# A nanobody at the strand edge of a heavy-metal-associated domain

A valine with its backbone open to hydrogen bonding marked the middle of this site on the heavy-metal-associated domain-containing protein of Paeniroseomonas aquatica. It lay on a strand between acidic residues, next to a helix bearing arginines. All structures and outcomes here were computed, and none was tested experimentally.

Target sequence: MATTLVRPLTFPLWEGPSDELSRFSEVGMVAFRIPNMRCGGCARSVTAALRGVAPASEIRVDMERHEVTVEGGADADALAFALRQAGFKGERLAA

Starting nanobody: DVQLVESGGGLVHPGGSLRLSCAASGRTEYTLEYGWFRQAPGKDREFVAAIRVRRGRTYYADSVQGRFTISRDNDKNSVYLQMNSLKPEDTAVYYCAADEAVFDSFKPEYFDYWGRGTQVTVSS

The predicted pose of the binder on its target:
């Protein structure tokens, strides 16, 4: 699976430990760890909640790490509130 | 909501080629990934290929790498699967799927929208 493609099925934009931290430092990115996001249905609920706050933003989901990233400068507090309203505790990750 | 309609399936001899099409309509502006999945009789639906909308990156299951090509036409809001060097093992119903996030892997449960499927049969 992870052998020949541009890490497409496992780690396309998340490769490397140091790159992992730096990917959250870009202007306008907000990232959360969501420990109870453990299945596809959970991920779809999380995505829907975040889309309600940031309708035009790219939303990236890392199911292996239980993390989500929202690009485009959406308000982090509004995103966190939307997650809580959907039943998910979003632990904001450092930039 | 997004509606997906597949076409282009059929019967072909081993070694042959087919091109599947998936027409997307509705609220497609939030779609970030399109995928093709397939389901053979008695088996689970499995990933075949995916394309990410914004950068156009493509991804393939190992079993089809080098034989199948996924592509997308922004103007027609359509996704294609070119299938070359077909084998009997490729016989399945092929489904187009779409989702509104960029995932670290491609599993059926991540995709919000699905077509009805189109049958591909590879037989002598």
């Amino acid at each position: 699976m992870a052998t020949t493609l541009v890490r497409p099925l496992t780690f396309p934009l998340w490769e490397g430990p140091s790159d992992e931290l730096s990917r959250f430092s870009e202007v306008g990115m907000v990232a959360f760890r969501i420990p109870n996001m453990r299945c596809g249905g959970c991920a779809r609920s999380v995505t829907a909640a975040l889309r309600g706050v940031a309708p035009a933003s790219e939303i990236r989901v890392d199911m292996e790490r239980h993390e989500v990233t929202v690009e485009g400068g959406a308000d982090a507090d509004a995103l966190a509130f939307a997650l809580r309203q959907a039943g998910f505790k979003g632990e904001r990750l450092a930039a | 909501d997004v509606q997906l309609v597949e076409s282009g399936g059929g019967l072909v001899h081993p070694g042959g080629s087919l091109r599947l099409s998936c027409a997307a309509s509705g609220r497609t502006e939030y779609t970030l990934e399109y995928g093709w999945f397939r389901q053979a009789p008695g088996k689970d639906r499995e990933f075949v290929a995916a394309i990410r909308v914004r950068r156009g990156r493509t991804y393939y299951a190992d079993s089809v790498q080098g034989r199948f090509t996924i592509s997308r036409d922004n103007d027609k809001n359509s996704v294609y699967l070119q299938m070359n060097s077909l084998k009997p093992e490729d016989t399945a119903v092929y489904y187009c799927a779409a989702d509104e996030a960029v995932f670290d892997s491609f599993k059926p449960e991540y995709f919000d929208y699905w077509g009805r499927g189109t049958q591909v049969t590879v037989s002598s």

Numbering runs sequentially along each chain, not by an antibody scheme, and all substitutions were in the binder.

At the start, the binder's CDR3 ran along the strand, with Val102 and Asp104 pairing backbone to backbone with the target's Ile59 to Val61 segment. Binder Phe103 lay against target Ala43, Val61 and Met63, while binder Arg54 and Asp112 formed salt bridges with target Glu58 and Arg44, respectively.

## Trial 1

With p.Leu32Gln + p.Val102Ile + p.Asp104Thr, the modelled interaction was essentially unchanged, and the starting design stayed. In CDR1, Leu32 had rested on target Glu58, which Gln32 only grazed. Ile102 and Thr104 preserved the strand pairing. Thr104 removed a negative charge near target Asp62 and Glu64 but gave up hydrogen bonds to the Met63 and Glu64 backbone, so gains and losses may have cancelled.

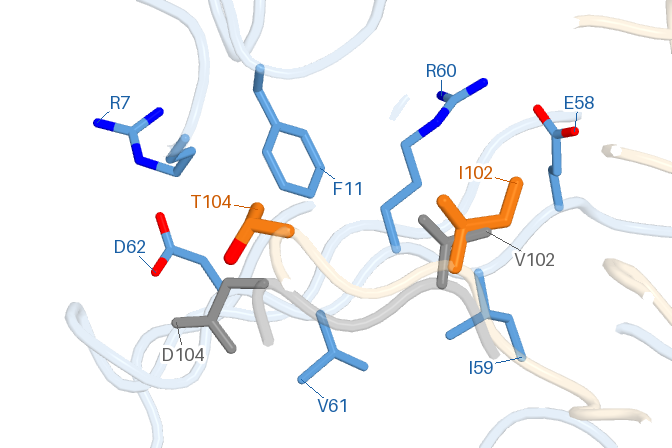
The p.Val102Ile + p.Asp104Thr substitutions, with old side chains gray, new ones orange and target residues, including Glu58 to Asp62, blue. These views use one predicted model apiece and draw its polar contacts as dashes; some don't hold up in repeat predictions, and the text doesn't count them.

## Trial 2

The predicted effect of p.Ser105Val + p.Phe106Trp was strongly negative. Neither CDR3 residue had touched the target consistently, and the variant could not be placed reliably. Extra bulk may have disturbed the loop, but the contacts offered no explanation.

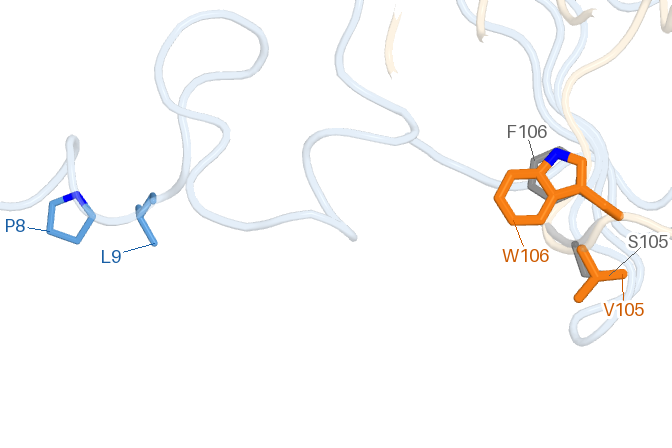
The p.Ser105Val + p.Phe106Trp substitutions near target Pro8 and Leu9.

## Trial 3

The pair p.Val102Ile + p.Asp104Thr made the modelled interaction much weaker. The original residues had paired with the target strand, and now no dependable arrangement emerged. Trial 1 differed only by having Gln32, which suggests that the glutamine helped the binder tolerate this pair.

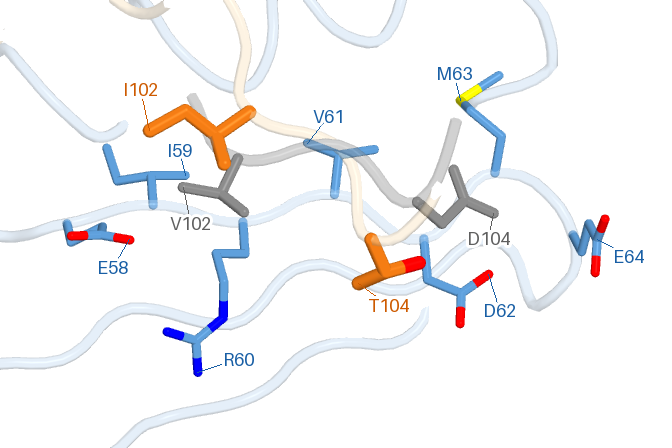
The p.Val102Ile + p.Asp104Thr substitutions along target Glu58 to Glu64.

## Trial 4

The modelled interaction got stronger with p.Leu32Gln + p.Arg52Thr + p.Phe103Tyr, which became the best design so far. In a shifted pose, Gln32 kept leucine's contact with target Glu58 and hydrogen-bonded to the backbone of Ser57 and Ile59, as a leucine side chain cannot. Tyr103 retained phenylalanine's packing and added a backbone hydrogen bond to target Arg7. In CDR2, Thr52 replaced an arginine without a steady partner, possibly easing repulsion from target arginines. No substitution could be credited alone.

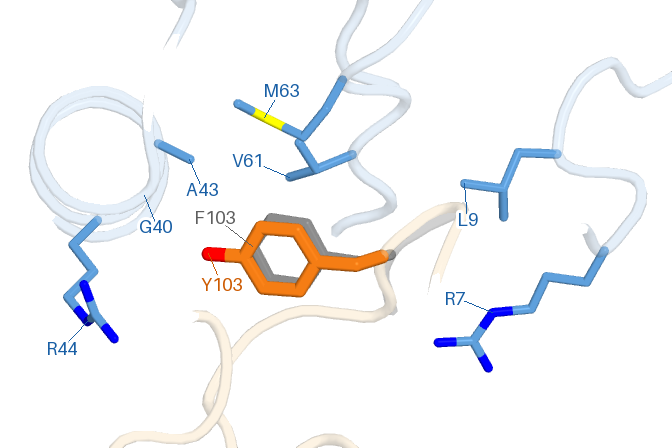
The p.Phe103Tyr substitution among target Arg7, Ala43, Val61 and Met63.

## Trial 5

Introducing p.Thr52Glu + p.Glu100Tyr weakened the modelled interaction. Glu52 gained salt bridges to target Arg7 and Arg60 but approached the like-charged Glu58. Tyr100 traded a salt bridge with target Arg51 for a backbone hydrogen bond, and binder Gln32 lost its bonds to the strand. These costs apparently outweighed the new ion pairs.

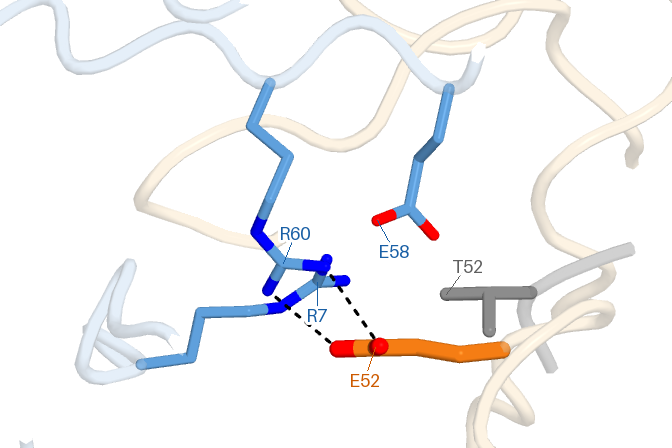
The p.Thr52Glu substitution with target Arg7, Glu58 and Arg60.

## Trial 6

For p.Asp104Thr + p.Ser105Glu the predicted effect was positive, and both were carried forward. Thr104 kept the backbone pairing with target Val61 and the packing against Asp62, without placing a carboxylate beside Asp62 and Glu64. That relief is a plausible reason, although Glu105, replacing a scarcely engaged serine, brought its own negative charge against target Glu64.

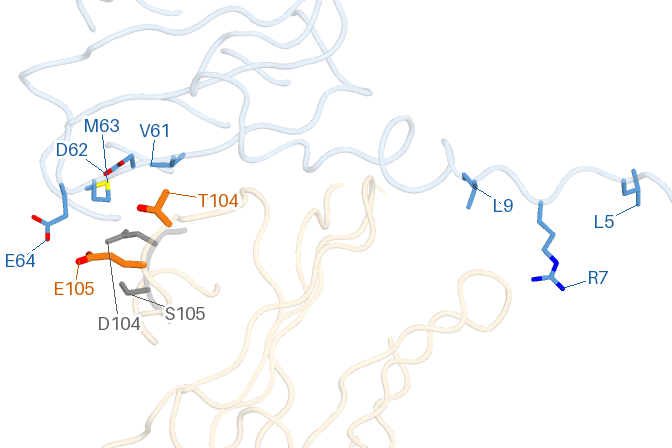
The p.Asp104Thr + p.Ser105Glu substitutions beside target Val61 to Glu64.

## Trial 7

Adding p.Asp99Ala + p.Val102Ile strengthened the modelled interaction and gave a new best design so far. Position 99 had no lasting target contact before or after. Ile102, like valine, lay against target Glu58 and Arg60 and paired with Ile59 and Val61. The pose shifted, perhaps because CDR3 settled differently, but the contacts did not account for the gain.

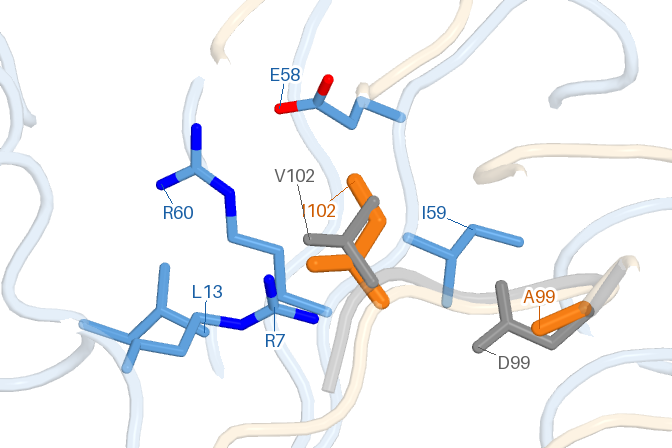
The p.Asp99Ala + p.Val102Ile substitutions with target Glu58 to Arg60, the old binder laid onto the new pose.

## Trial 8

With p.Gln32Val + p.Glu105Ile, the modelled interaction became far weaker, and no reliable pose remained. Valine could not supply Gln32's side-chain hydrogen bonds to target Ser57 and Ile59. That loss may have outweighed any relief from removing the charge near target Glu64.

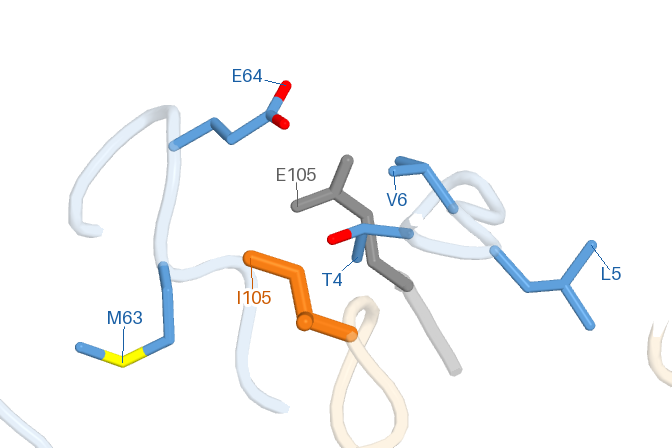
The p.Glu105Ile substitution near target Leu5, Met63 and Glu64.

## Trial 9

The combination p.Thr52His + p.Arg57Ile + p.Glu105Gln had a negative predicted effect. Locally it looked attractive: His52 hydrogen-bonded to target Glu58, Ile57 removed a positive charge near target Arg60, and Gln105 exchanged repulsion for hydrogen bonds to target Asp62 and Met63. However, the binder shifted and its Arg54 stopped packing against target Ala56 and Glu58, a possible but incomplete explanation.

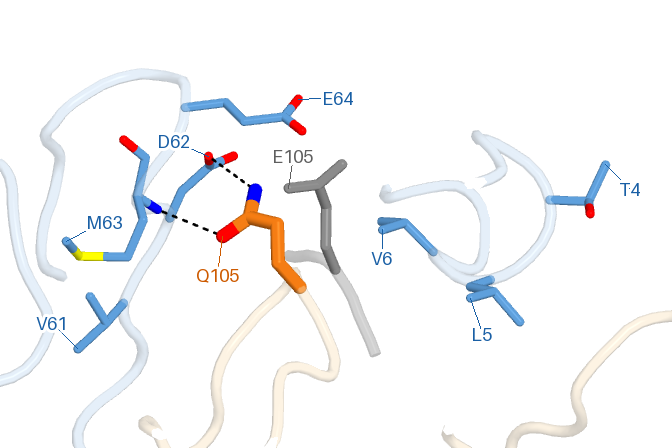
The p.Glu105Gln substitution beside target Asp62, Met63 and Glu64.

## Trial 10

After p.Tyr59Leu + p.Tyr110Ile, the modelled interaction was much weaker. Binder Tyr59 had leaned on target Pro8, and Tyr110 on target Met63. Neither replacement kept its contact, suggesting that the shorter aliphatic side chains lacked the reach of the rings.

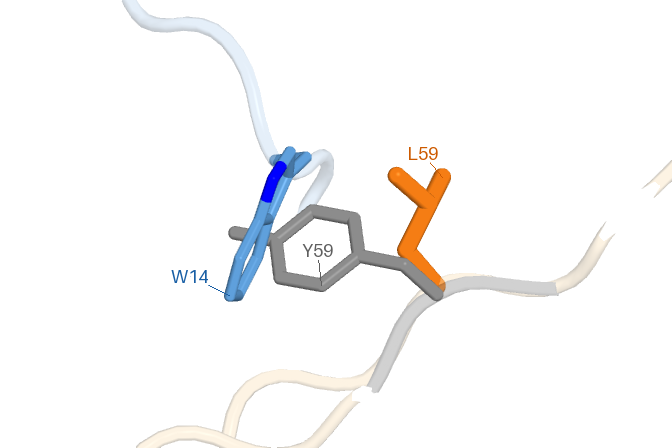
The p.Tyr59Leu substitution with target Trp14, the old binder laid onto the new pose.

## Trial 11

The predicted effect of p.Gln32Lys + p.Glu105Asn was large and negative. Lys32 lost glutamine's bonds to the target backbone and put a positive charge near target Arg51. Asn105 hydrogen-bonded to target Asp62 and Met63, much as glutamine had in trial 9, and again these additions came with no overall gain.

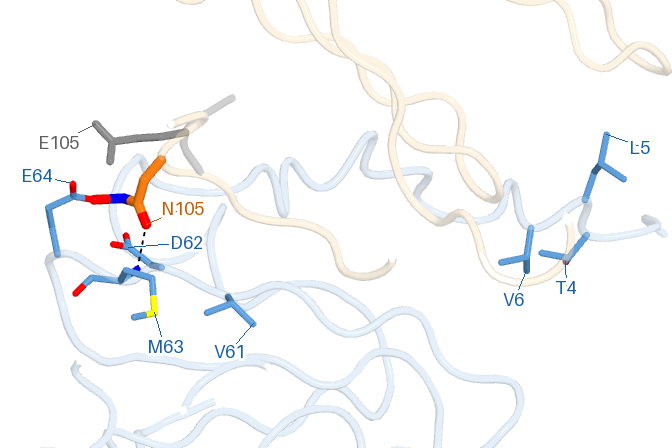
The p.Glu105Asn substitution alongside target Val61 to Glu64.

## Trial 12

Together, p.Arg57Trp + p.Tyr59Trp + p.Tyr103Gln greatly weakened the modelled interaction, leaving the binder without a convincing placement. Gln103 removed the ring that had covered target Ala43, Val61 and Met63. The tryptophans may also have crowded CDR2 near target Arg60 and Pro8, and the effects could not be separated.

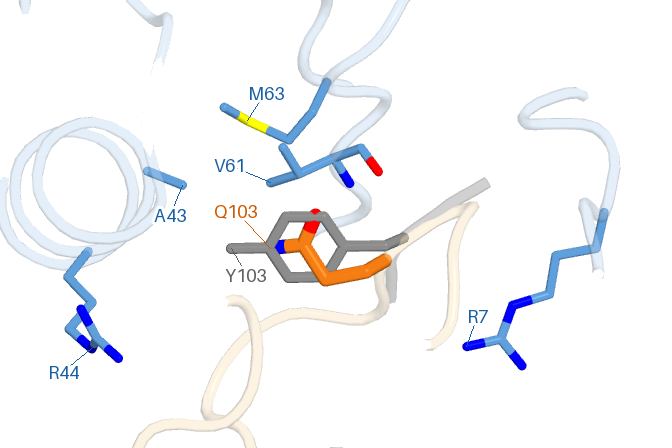
The p.Tyr103Gln substitution facing target Ala43, Val61 and Met63.

## Trial 13

In CDR1, p.Tyr30Gln + p.Gln32His had a strongly negative predicted effect. Gln30 lost tyrosine's packing against target Arg51. His32 bonded to that arginine instead of the strand backbone, and binder Glu100 lost its salt bridge to it. The histidine's new contact seemed a poor exchange for this network.

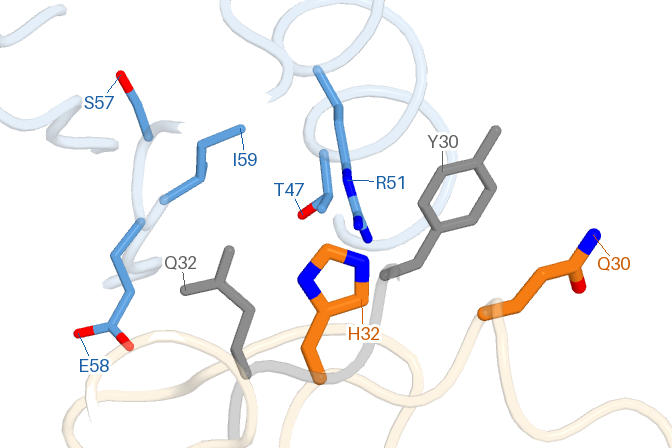
The p.Tyr30Gln + p.Gln32His substitutions around target Arg51 and Ser57 to Ile59.

## Trial 14

The modelled interaction got weaker with p.Gln32Thr + p.Phe106Val. Threonine, though polar, was probably too short to reproduce glutamine's bonds to target Ser57 and Ile59. Phe106 had by now settled against target Val6 and Pro8, whereas Val106 touched Arg7 and paired with the Leu5 backbone. The salt bridge from binder Glu100 to target Arg51 also disappeared.

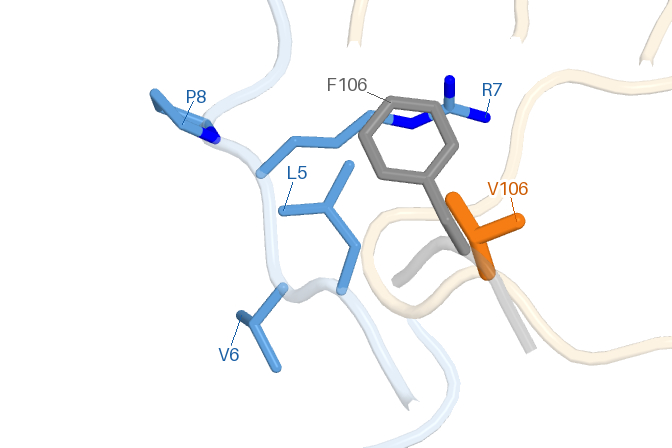
The p.Phe106Val substitution beside target Leu5 to Pro8.

## Trial 15

The reversions p.Ile102Val + p.Glu105Ser were about neutral in predicted effect, so the best design so far was retained. Val102 made the same strand contacts as isoleucine, and Ser105 made no persistent contact. This hinted that the changes at 104 and 99 had mattered more in trials 6 and 7, although neither was tested alone.

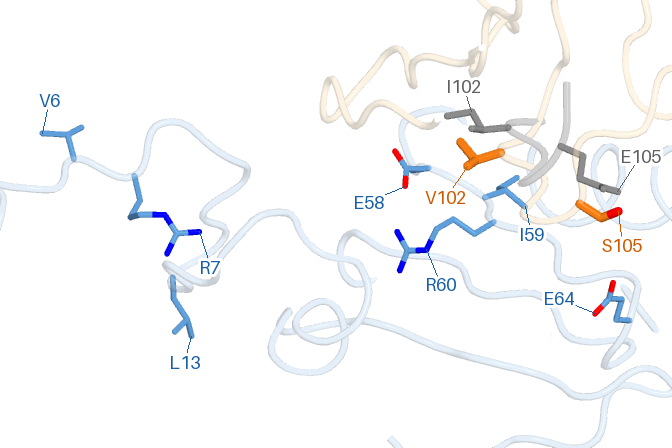
The p.Ile102Val + p.Glu105Ser substitutions with target Glu58, Arg60 and Glu64.

## Trial 16

With p.Tyr59Asp + p.Tyr103Glu, the modelled interaction weakened sharply. Asp59 lost the contact with target Pro8, and Glu103 kept target Val61 but lost Ala43 and Met63. Carboxylates were presumably ill suited to these nonpolar surfaces. As the binder shifted, its Gln32 also left the strand.

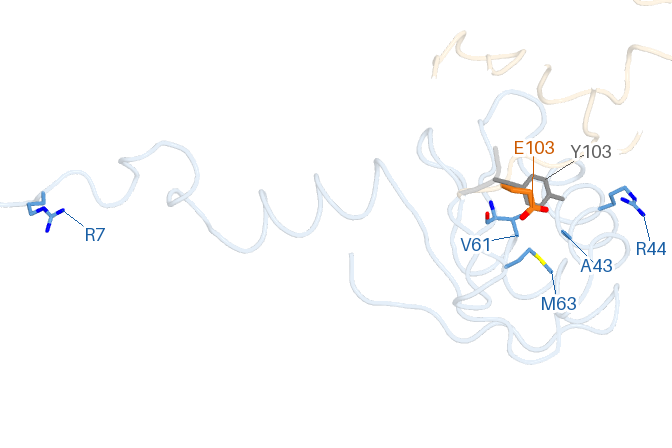
The p.Tyr103Glu substitution among target Ala43, Arg44, Val61 and Met63.

## Trial 17

For p.Ala101Val + p.Glu105Trp, the predicted effect was strongly negative. Ala101 had only brushed the target, whereas Val101 pressed against its Ala43, Arg44 and Val61, and Trp105 lay on its Glu64. The added bulk may have displaced the binder, since Tyr30 lost target Arg51 and Gln32 lost its contacts with target Ser57 and Glu58.

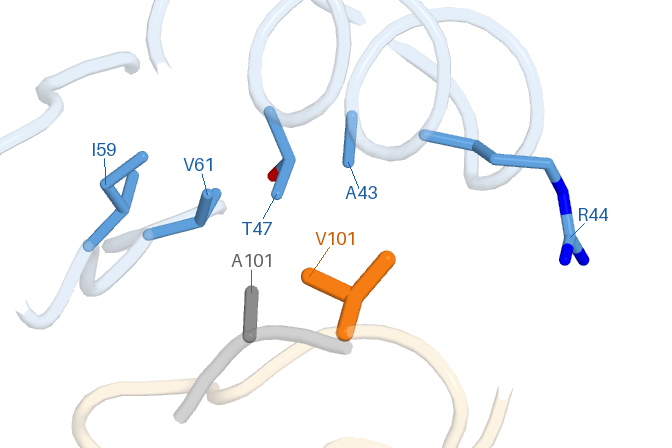
The p.Ala101Val substitution with target Ala43, Arg44, Thr47 and Val61.

## Trial 18

The exchanges p.Phe106Tyr + p.Tyr110Phe left the modelled interaction weaker. Tyr106 gave up target Val6 and Pro8 for hydrogen bonds with Leu5 and Arg7, while Phe110 kept target Met63 and added Gly40. The move at 106 resembled trial 14, suggesting that the original packing was preferable, though the missing hydroxyl at 110 may also have mattered.

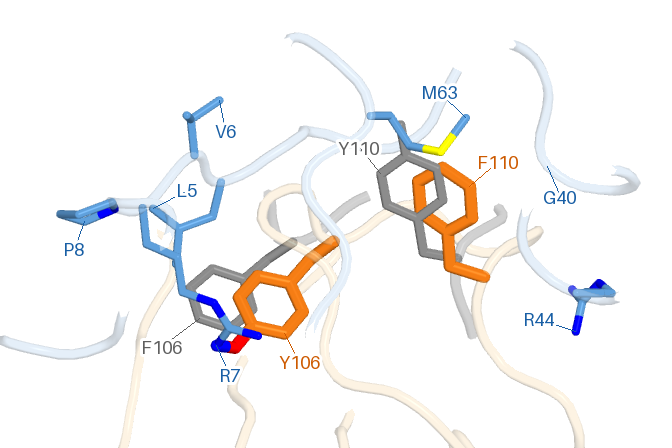
The p.Phe106Tyr + p.Tyr110Phe substitutions with target Leu5 to Pro8, Gly40 and Met63.

## Trial 19

The modelled interaction got far weaker with p.Arg55Ser + p.Tyr103Leu + p.Phe106Leu. Ser55 lost the salt bridge to target Glu71, Leu103 only skimmed target Val61, and Leu106 let go of target Val6 and Pro8. Hydrophobicity alone seemed unable to replace the rings, although the lost ion pair may have shared the blame.

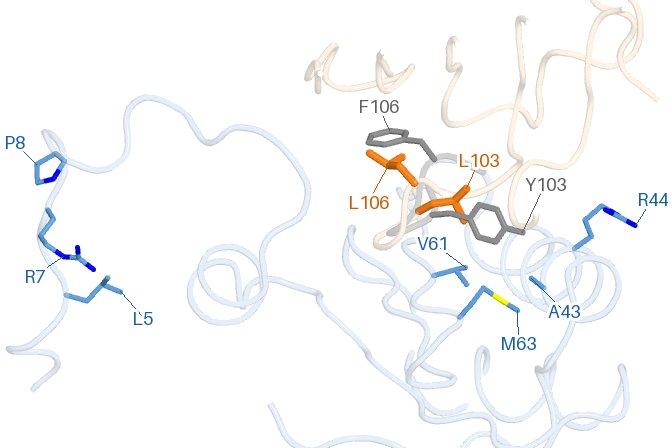
The p.Tyr103Leu + p.Phe106Leu substitutions near target Pro8, Ala43, Val61 and Met63.

## The design and its target

The overall best was the design from trial 7, carrying p.Leu32Gln + p.Arg52Thr + p.Asp99Ala + p.Val102Ile + p.Phe103Tyr + p.Asp104Thr + p.Ser105Glu. Its modelled interaction was much stronger than the starting design's, and its interface was predicted with confidence.

Final sequence: DVQLVESGGGLVHPGGSLRLSCAASGRTEYTQEYGWFRQAPGKDREFVAAITVRRGRTYYADSVQGRFTISRDNDKNSVYLQMNSLKPEDTAVYYCAAAEAIYTEFKPEYFDYWGRGTQVTVSS

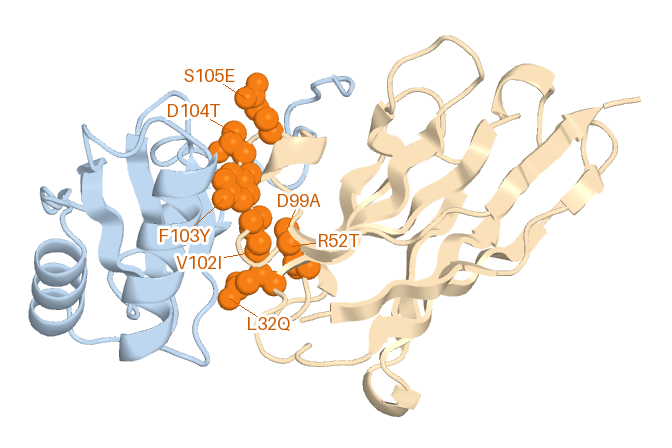
The whole final complex, with the target pale blue, the binder pale orange and side chains differing from the start as orange spheres.

The predictions favored a binder that satisfied the target's exposed strand backbone. Isoleucine or valine at binder 102 and neutral threonine at 104 paired with it, while Gln32 reached target Ser57 and Ile59 with its amide. Every variant that replaced this glutamine fared worse, though each carried another substitution.

Around that core, they favored aromatic rings: binder Tyr103 on target Ala43, Val61 and Met63, Phe106 and Tyr59 around target Pro8, Tyr110 on target Met63, and Tyr30 on target Arg51. Binder Glu100, Asp112 and Arg55 supplied opposite charges for target Arg51, Arg44 and Glu71, respectively. Small residues sat at binder 52, 99 and 101.

As far as combined substitutions could show, the things to avoid were aliphatic or polar replacements for the rings, extra bulk at 101, hydrophobic residues at 105, and new contacts gained at the expense of the hydrogen bonds to the strand.